# Substitutions in an antibody Fv against a bacterial tRNA (adenine(37)-N6)-methyltransferase

The target is a bacterial tRNA (adenine(37)-N6)-methyltransferase, possibly a single domain of it: MLERMKRLFEPRPEDPGPLPEVTLRAIGVVRNRVTEPTPEGWEHVESRIVLRPELAPALLGLADYSHIYVLFWLHRIPPHLRGTRLQLHPRDRQDLPLQGLFATRTQLRPNPLGLTVVRLLSVRANVLRVLGLDAIDGTPVLDLKPYIPYYDAVAGARQPRWMTELQR

The starting Fv, numbered sequentially along each chain: VH: EVQLLESGGGLVQPGGSLRLSCAASGFTFSSYSMSWVRQAPGKGLEWVSAISKSGGYTYYADSVKGRFTISRDNSKNTLYLQMNSLRAEDTAVYYCARNKKGKFLLMYLWGRGTLVTVSS VL: QSVLTQPPSVSAAPGQKVTISCSGSSSDIEFVAVSWYQQLPGTAPKLLIYDNDERPSGIPDRFSGSKSGTSATLGITGLQTGDEADYYCGTVGDKLPTWVFGGGTKLTVL

The predicted pose of the binder on its target:
């Protein structure tokens, strides 16, 4: 009886209606010396991001920023693993609370996007050099945005205790 | 206050074994990846091994791979280096190093070192 | 495995400027961040520069780092007798995540 009453008061899901498919064309590719995934050491890696040559004019002014976002595609994640687990225990630790996929940074997402803030070292023609991009050689790049501390830094931002414990 | 203290060095014959310990204090040990670095007398620095925060990933220089095993016990705040099949060229001062927070292989805090001598 | 080449020694007078180079055996140094370590006589090494040009807290700005192409450079200005030490560059090895140090440079302050 109590469980039936709780279900009667749960919010009804809103139906967003039909969602369009979105097709993205890579703007460039990662070039570095790392050909296989590694869990550690990315902060030491300098990468080139080689854009399609016609996009070089879009880099005007970007070199004045010290840091940028790189949005990239984790192209080696097999389609059948993309978003198949909507809930998980972080790092498969059963002592940590069950979390929704979107409350984690798992790579096995419905769209395997990588998003990383990197140090911008230089811009030459259609090539950016960056430090700390956690993407292997050949990774498609989807977009670049400047990191803007005024907009992107959030003083006093909070996170759950389990995340703080993992970072300690 | 924040400290790394190596121990377990000494004289050992070729082919022998030795286990080094590095006791950590004054910081949250389990939050940092760690390295071992050695220095033969009168020679330069040589990176030996590294281990992730959890201990789940270990890495070795080619010169020690298959003979040395890095490990850690986060409940005891201690890093270990098990050294087997020791050779004369393993003679060195062995340093324990804590990597900078959020970094791997960026050796920021160093111990004082412990001497290992491999001699007949 | 990558080999980082440093001059075996350099010297300069107090108050002068000195540079210490670090080069790779190939273009490998171009694609990885370089760090520098100072080892004073009889002591453990100390991180001096990381990410090519960043200083940890407590390192004075007369120590600087830079990298161009396949060569990295440590610069020291206003030399003091206390700067007499061995200096090592370091970076990730051929396989990530392993590490290599250069052979070291002995700085003598005359």
């Amino acid at each position: 009886m109590l469980e039936r009453m709780k279900r009667l008061f749960e919010p009804r899901p809103e139906d967003p209606g039909p969602l369009p498919e979105v097709t993205l064309r890579a703007i460039g590719v990662v070039r570095n010396r790392v050909t296989e995934p590694t869990p550690e050491g990315w902060e030491h890696v300098e990468s080139r991001i080689v854009l399609r040559p016609e996009l070089a004019p879009a880099l005007l002014g970007l070199a004045d920023y010290s840091h940028i976002y790189v949005l990239f595609w984790l192209h080696r994640i097999p389609p059948h693993l993309r978003g198949t687990r909507l809930q998980l225990h972080p790092r498969d630790r059963q002592d940590l609370p069950l979390q929704g996929l979107f409350a984690t940074r798992t790579q096995l997402r419905p769209n395997p996007l990588g998003l990383t803030v990197v140090r911008l070292l230089s811009v030459r023609a259609n090539v950016l050099r960056v430090l700390g991009l956690d993407a292997i050689d050949g990774t498609p790049v989807l977009d670049l945005k400047p990191y803007i501390p005024y907009y992107d830094a959030v003083a006093g931002a909070r996170q759950p205790r389990w995340m703080t414990e993992l970072q300690r | 206050e924040v400290q790394l203290l190596e121990s377990g060095g000494g004289l050992v014959q070729p082919g022998g074994s030795l286990r080094l310990s590095c006791a950590a204090s004054g910081f949250t040990f389990s939050s940092y990846s760690m390295s071992w670095v050695r220095q033969a007398p009168g020679k330069g620095l040589e990176w030996v091994s590294a281990i992730s925060k959890s201990g789940g990933y270990t890495y070795y220089a080619d010169s020690v791979k298959g003979r040395f095993t890095i490990s850690r016990d986060n409940s005891k705040n201690t890093l270990y280096l098990q050294m087997n099949s020791l050779r004369a060229e393993d003679t060195a001062v062995y340093y324990c190093a804590r990597n900078k927070k959020g970094k791997f292989l960026l050796m920021y805090l160093w111990g004082r070192g412990t001497l290992v001598t491999v001699s007949s | 495995q990558s080999v980082l080449t440093q001059p075996p020694s350099v010297s300069a007078a107090p108050g002068q400027k000195v540079t210490i180079s670090c080069s790779g055996s190939s273009s490998d140094i171009e694609f990885v961040a370089v760090s520098w370590y100072q080892q004073l006589p009889g002591t453990a090494p100390k991180l001096l520069i990381y990410d090519n040009d960043e200083r940890p807290s407590g390192i004075p700005d007369r120590f600087s780092g830079s990298k161009s192409g396949t060569s990295a450079t440590l610069g020291i200005t206003g030399l003091q007798t206390g700067d007499e030490a061995d200096y090592y560059c370091g970076t990730v090895g051929d396989k990530l995540p392993t590490w290599v140090f250069g052979g070291g440079t002995k700085l003598t302050v005359l």

All structures and changes in binding reported here are computed, not measured.

## Step 1: valine in place of H:Tyr57, asparagine in place of H:Phe104, leucine in place of L:Val32

In the binder's heavy chain (H:), H:Phe104 rests against target Glu40 and makes backbone hydrogen bonds to Glu43 and His44, while H:Tyr57 has no stable contact. In its light chain (L:), L:Val32 lies against Arg33; unprefixed residues are always the target's.

Introducing the three substitutions greatly decreases predicted affinity. The variant cannot be placed reliably on the target, so the cause is unresolved. The starting design remains the baseline.

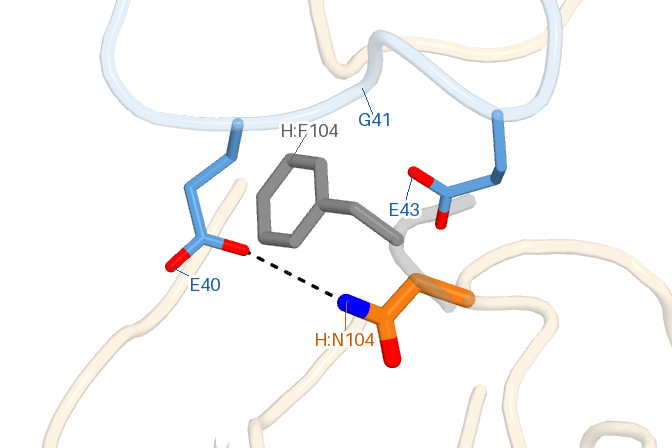
Asparagine in place of H:Phe104 near Glu40, Gly41 and Glu43, with the old side chain gray, the new one orange and target residues blue. The close-ups each come from a single predicted structure, whose polar contacts are dashed; the text counts only contacts that most of the models share.

## Step 2: serine in place of L:Pro97

L:Pro97, in CDR-L3, sits against Glu40. The computed verdict is an improved binder, which becomes the baseline.

Serine makes no lasting contact. Elsewhere, H:Phe104 reaches Arg168 and L:Phe31 reaches Asn32, while some light-chain contacts with His44, Arg33 and Thr38 disappear. Removing proline's backbone constraint may let the loops settle differently.

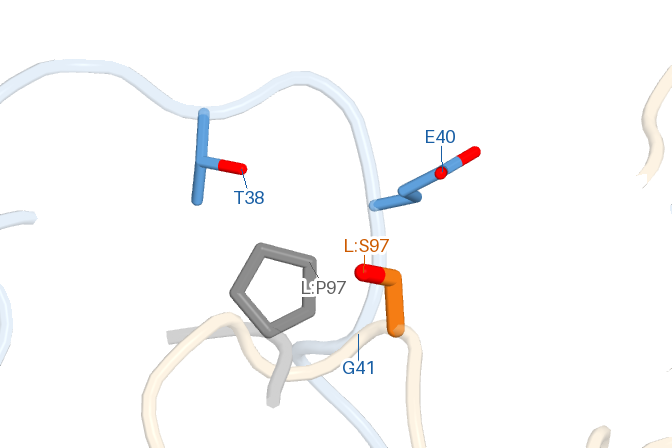
Serine in place of L:Pro97, with Thr38, Glu40 and Gly41.

## Step 3: phenylalanine in place of H:Ser54

H:Ser54, in CDR-H2, only grazes Glu165. The substitution seems to do little to predicted binding and is not kept.

The ring lies against Thr164 and Glu165, and H:Tyr57 gains contacts with Leu166 and Arg168. L:Asp51 loses its backbone hydrogen bond to Arg119, which may offset these gains.

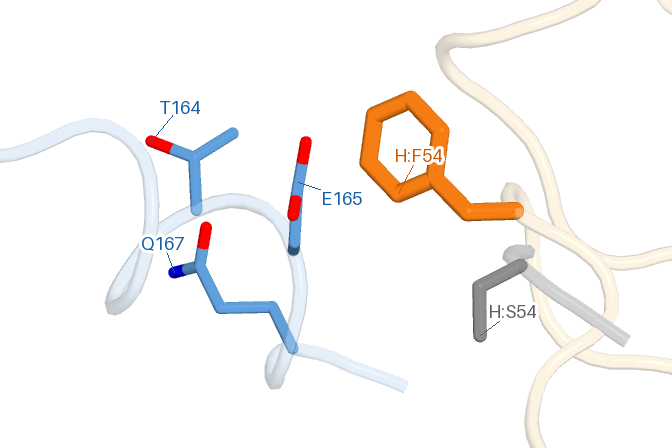
Phenylalanine in place of H:Ser54, with Thr164, Glu165 and Gln167.

## Step 4: aspartate in place of H:Tyr59

H:Tyr59, in CDR-H2, hydrogen-bonds to Glu40. Introducing aspartate sharply decreases modelled affinity, and the baseline stands.

Aspartate finds no steady partner. Although some neighbours gain contacts, H:Ser52 and H:Phe104 leave Arg168, and H:Phe104 loses its bond to His44. A short, negative side chain is probably a poor replacement for a long hydrogen-bond donor facing a glutamate.

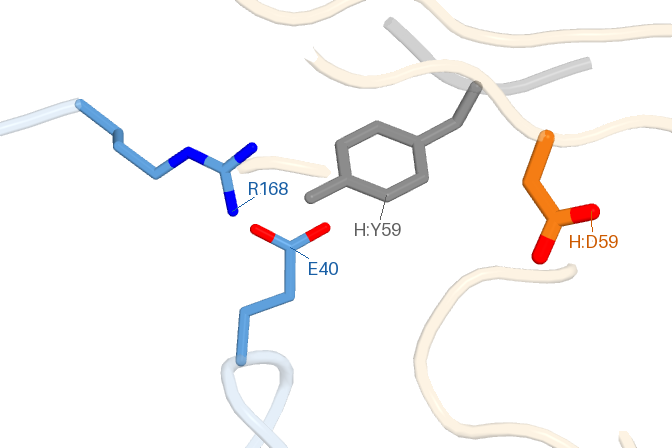
Aspartate in place of H:Tyr59, with Glu40 and Arg168.

## Step 5: lysine in place of L:Leu96

L:Leu96, in CDR-L3, fits against Gly41 and Val45. The predicted verdict is an impaired binder, which is set aside.

Lysine lies against Glu40 instead, and L:Ser97 gains hydrogen bonds to Glu40 and Arg168. These polar gains apparently do not repay the lost nonpolar packing.

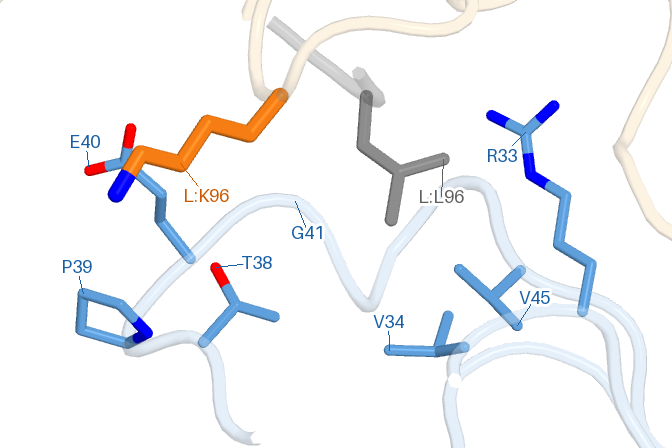
Lysine in place of L:Leu96, with Glu40, Gly41 and Val45 among the surrounding residues.

## Step 6: glutamine in place of H:Lys53, isoleucine in place of H:Lys103, serine in place of L:Ala33

H:Lys53 contacts Gln167, and H:Lys103 brushes Glu43 and Leu131. L:Ala33 pairs its backbone with that of His44 and rests on Leu131. The combination seems to hurt predicted binding severely and is dropped.

No dependable binding geometry emerges. A hydroxyl beside nonpolar Leu131, or the removal of positive charge, could contribute, but the effects cannot be separated.

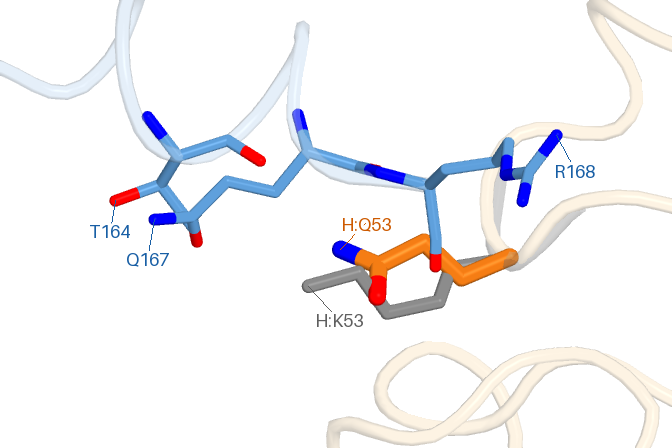
Glutamine in place of H:Lys53, overlaid on the baseline pose, with Thr164, Gln167 and Arg168.

## Step 7: aspartate in place of H:Ser52, glycine in place of H:Lys53, asparagine in place of H:Tyr57

In CDR-H2, H:Ser52 touches Arg168, H:Lys53 touches Gln167, and H:Tyr57 hydrogen-bonds to Arg91. Introducing these substitutions leaves predicted affinity about the same, and the baseline is retained.

None of the new residues holds a contact, suggesting that the former interactions contribute little.

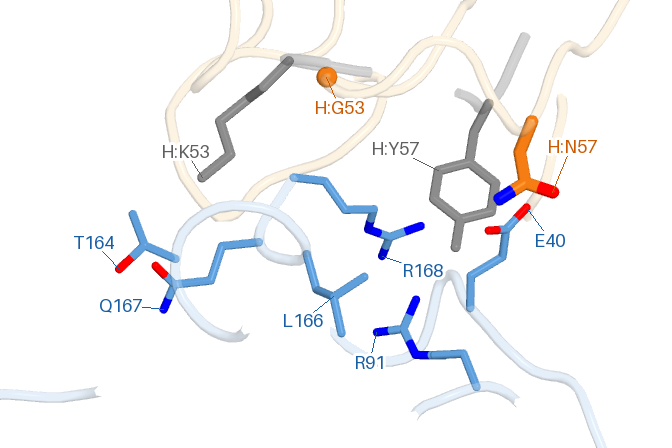
Glycine in place of H:Lys53 and asparagine in place of H:Tyr57, with residues including Arg91, Gln167 and Arg168.

## Step 8: alanine in place of L:Leu96

The baseline leucine covers Gly41 and Val45. The computed verdict is a greatly impaired binder, so leucine stays.

Alanine still meets Gly41 but falls short of Val45. Lysine also loses Val45, so nonpolar reach to this residue probably matters.

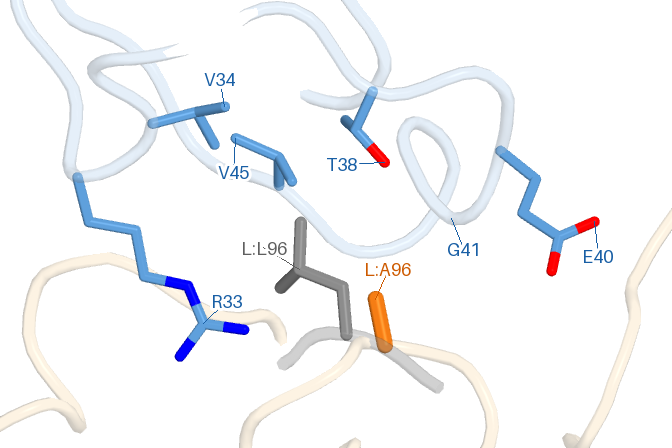
Alanine in place of L:Leu96, with residues including Gly41 and Val45.

## Step 9: arginine in place of H:Lys103, glycine in place of L:Phe31

H:Lys103, in CDR-H3, skims Glu43 and Leu131. L:Phe31, in CDR-L1, lies across Asn32 and Arg33 and shares a backbone hydrogen bond with Glu46. The pair seems to help predicted binding and enters the baseline.

Arginine forms a salt bridge with Glu43. Glycine keeps the Glu46 bond without the ring's packing, and L:Gly93 loses its backbone bond to Arg33. The salt bridge plausibly outweighs these losses, although neither substitution is tested alone.

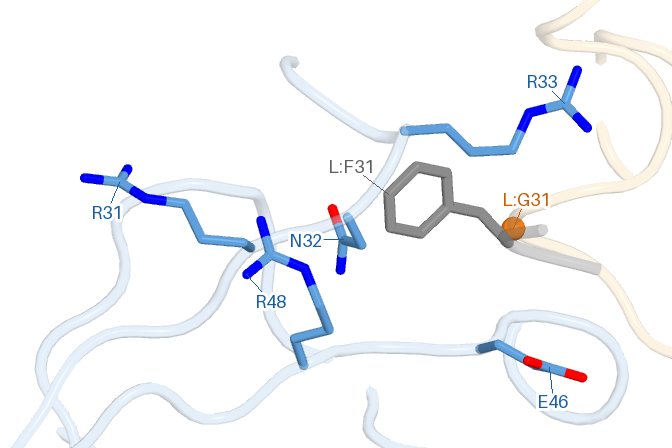
Glycine in place of L:Phe31, with residues including Asn32, Arg33 and Glu46.

## Step 10: aspartate in place of H:Ser33, glutamate in place of L:Asp94, valine in place of L:Trp99

H:Ser33, in CDR-H1, grazes Arg168. In CDR-L3, L:Asp94 forms a salt bridge with Arg33, and L:Trp99 lightly touches His44. Introducing all three substitutions greatly decreases expected affinity, and the baseline holds.

The variant's position on the target is uncertain, so contacts offer no explanation. One possibility is that the bulky tryptophan supports the surrounding loops.

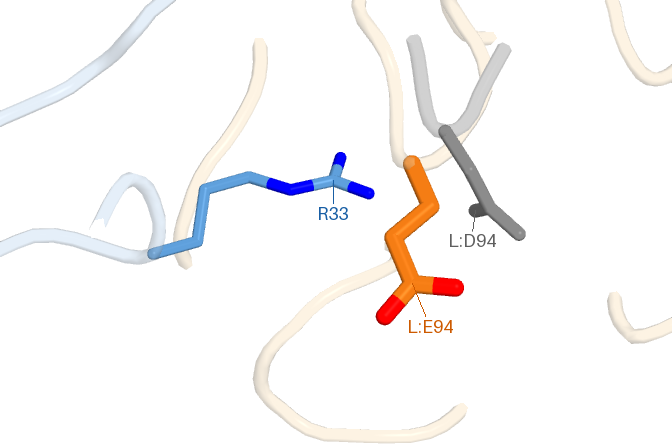
Glutamate in place of L:Asp94, with Arg33.

## Step 11: phenylalanine in place of H:Leu106

H:Leu106, in CDR-H3, has no persistent target contact in the baseline. The predicted verdict is an equivalent binder, which is not carried forward.

The ring settles against Glu43 and His44, but extra packing on these polar residues apparently adds little.

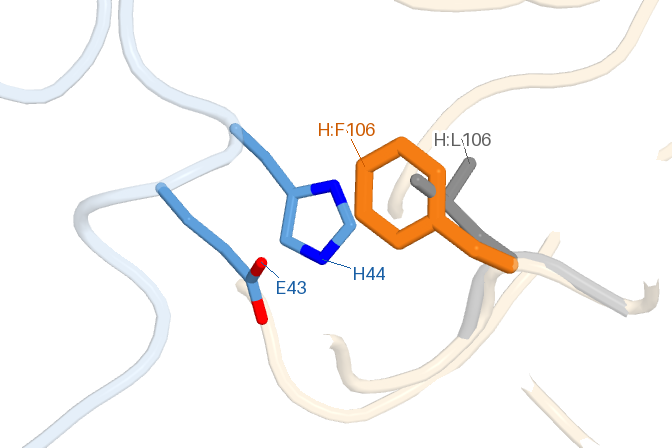
Phenylalanine in place of H:Leu106, with Glu43 and His44.

## Step 12: alanine in place of L:Glu30, valine in place of L:Gly31, tyrosine in place of L:Asp53

L:Glu30 just reaches Glu46, whose backbone pairs with L:Gly31. L:Asp53, in CDR-L2, forms a salt bridge with Arg119. The set seems to hurt modelled binding badly and is discarded.

Alanine grazes Glu46 and Arg129, while valine keeps the backbone pairing and touches Arg33, whose salt bridge shifts from L:Asp94 to L:Asp28. Tyrosine rests on Leu121, and Arg119 loses its salt bridge there, its bond with L:Asp51 and its packing with L:Glu54. Disruption around Arg119 is a likely cause, though not an isolated one.

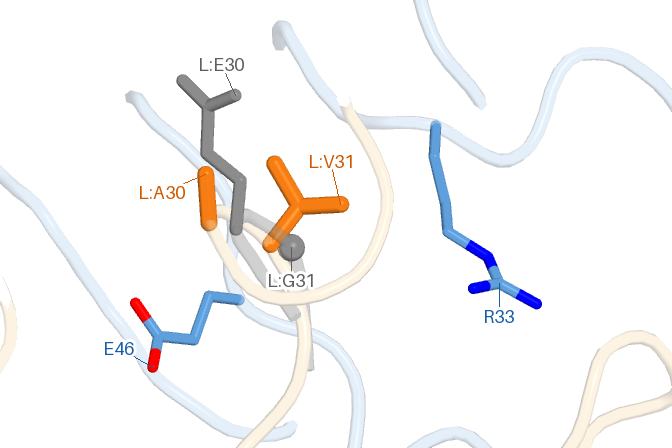
Valine in place of L:Gly31 and alanine in place of L:Glu30, with Arg33 and Glu46.

## Step 13: glycine in place of H:Ser33, aspartate in place of H:Ser54, asparagine in place of H:Arg103

H:Ser33 brushes Arg168, H:Ser54 hydrogen-bonds to the Glu165 backbone, and H:Arg103 pairs its charge with Glu43. Introducing these substitutions strongly decreases predicted affinity, leaving the baseline unchanged.

Glycine has no stable contact, and aspartate forms a salt bridge with Arg93. Asparagine touches Glu43 and hydrogen-bonds to His44, while H:Phe104 trades its His44 bond and Arg168 contact for packing against Glu40 and Gly41. The lost Glu43 salt bridge and this CDR-H3 rearrangement may both contribute.

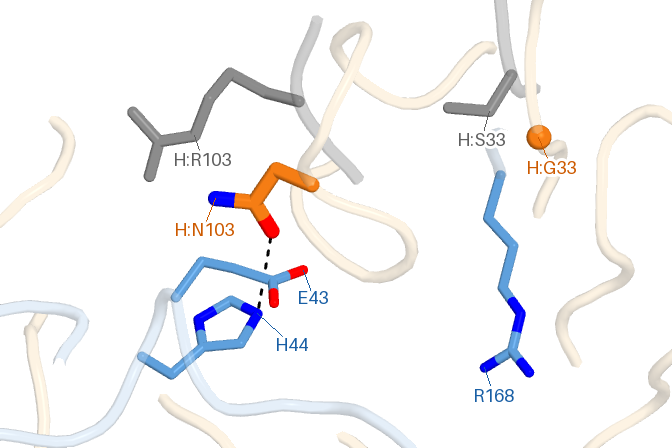
Asparagine in place of H:Arg103 and glycine in place of H:Ser33, with Glu43, His44 and Arg168.

## Step 14: arginine in place of H:Ser52, tyrosine in place of L:Gly31, glutamate in place of L:Asp94

H:Ser52 touches Arg168, L:Gly31 bonds to the Glu46 backbone, and L:Asp94 pairs its charge with Arg33. The computed verdict is an improved binder, and all three substitutions join the baseline.

Arginine forms a salt bridge with Glu40 and lies against Arg168 despite their like charges. Tyrosine keeps the Glu46 bond, covers Asn32 and Arg33, and hydrogen-bonds to Arg48. L:Glu94 makes a backbone bond to Arg33 instead of the salt bridge. L:Gly93 and H:Leu106 regain Arg33 and His44, respectively, while H:Tyr57 leaves Arg91 and H:Phe104 leaves Arg168. The new links to Glu40 and Arg48 may together explain the gain.

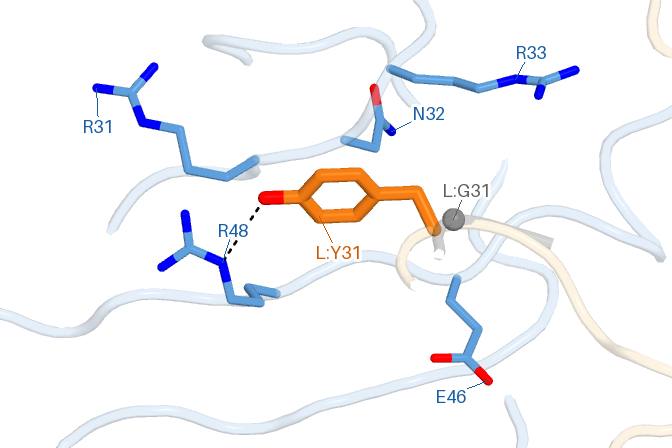
Tyrosine in place of L:Gly31, with residues including Asn32, Arg33, Glu46 and Arg48.

## Step 15: serine in place of H:Arg52 and of H:Lys53, phenylalanine in place of L:Tyr31

H:Arg52 pairs with Glu40 and, like H:Lys53, touches Arg168. L:Tyr31 contacts Asn32, Arg33, Glu46 and Arg48. The change seems to hurt predicted binding and is not adopted.

H:Ser52 holds no contact, and H:Ser53 only skims Gln167 and Arg168. Phenylalanine retains Arg33 and Glu46 but loses Asn32 and, lacking a hydroxyl, the Arg48 bond. This fits a role for the Glu40 and Arg48 links without separating them.

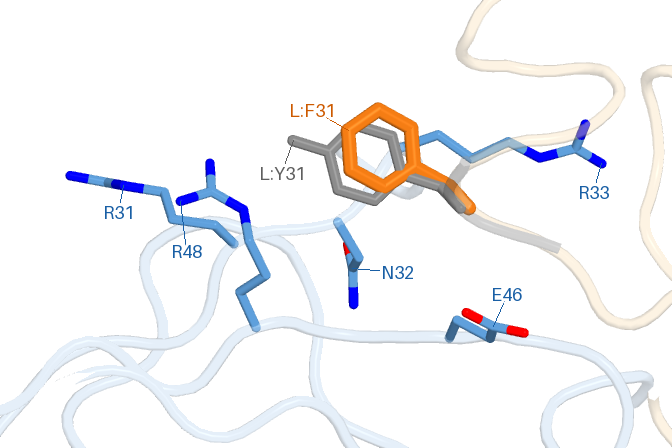
Phenylalanine in place of L:Tyr31, with residues including Arg33, Glu46 and Arg48.

## The resulting design and the target's preferences

The best design is that of step 14, predicted to bind far better than the start. It carries H:Arg52, H:Arg103, L:Tyr31, L:Glu94 and L:Ser97.

Its sequence: VH: EVQLLESGGGLVQPGGSLRLSCAASGFTFSSYSMSWVRQAPGKGLEWVSAIRKSGGYTYYADSVKGRFTISRDNSKNTLYLQMNSLRAEDTAVYYCARNKKGRFLLMYLWGRGTLVTVSS VL: QSVLTQPPSVSAAPGQKVTISCSGSSSDIEYVAVSWYQQLPGTAPKLLIYDNDERPSGIPDRFSGSKSGTSATLGITGLQTGDEADYYCGTVGEKLSTWVFGGGTKLTVL

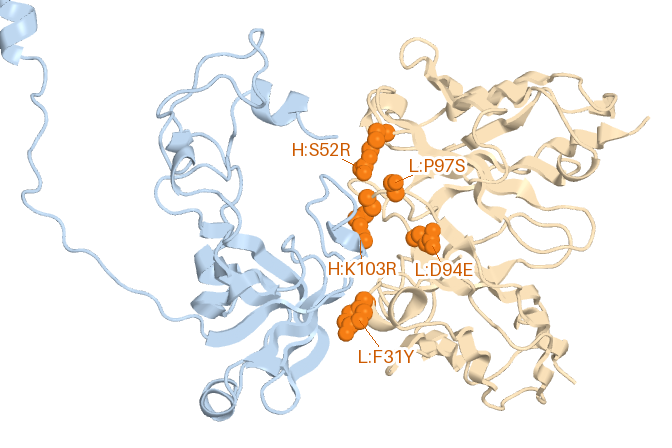
The final complex, with the target pale blue, the binder pale orange and side chains that differ from the start as orange spheres.

The predictions favor a binder centred on the target stretch from Glu40 to Glu46. Its acidic residues suit cations and hydrogen-bond donors: H:Arg52 and H:Tyr59 at Glu40, H:Arg103 at Glu43, and L:Asn52 and L:Lys67 at Glu46. Backbone hydrogen bonds involving H:Phe104, L:Tyr31 and L:Ala33 hold the same stretch, and L:Leu96 supplies nonpolar bulk against Val45. Alongside it, the predictions favor a hydroxyl-bearing ring at L:Tyr31, spanning Arg33 and Arg48, and acidic CDR-L2 residues facing Arg119.

Single substitutions directly support H:Tyr59, L:Leu96 and L:Ser97; the other preferences are inferred from combined substitutions or modelled contacts. The predictions argue against aspartate in place of H:Tyr59, a small or charged replacement for L:Leu96 and, less certainly, removing the charge pairs with Glu43 and Arg119. Added aromatic bulk at H:Ser54 or H:Leu106 brings contacts but no predicted benefit.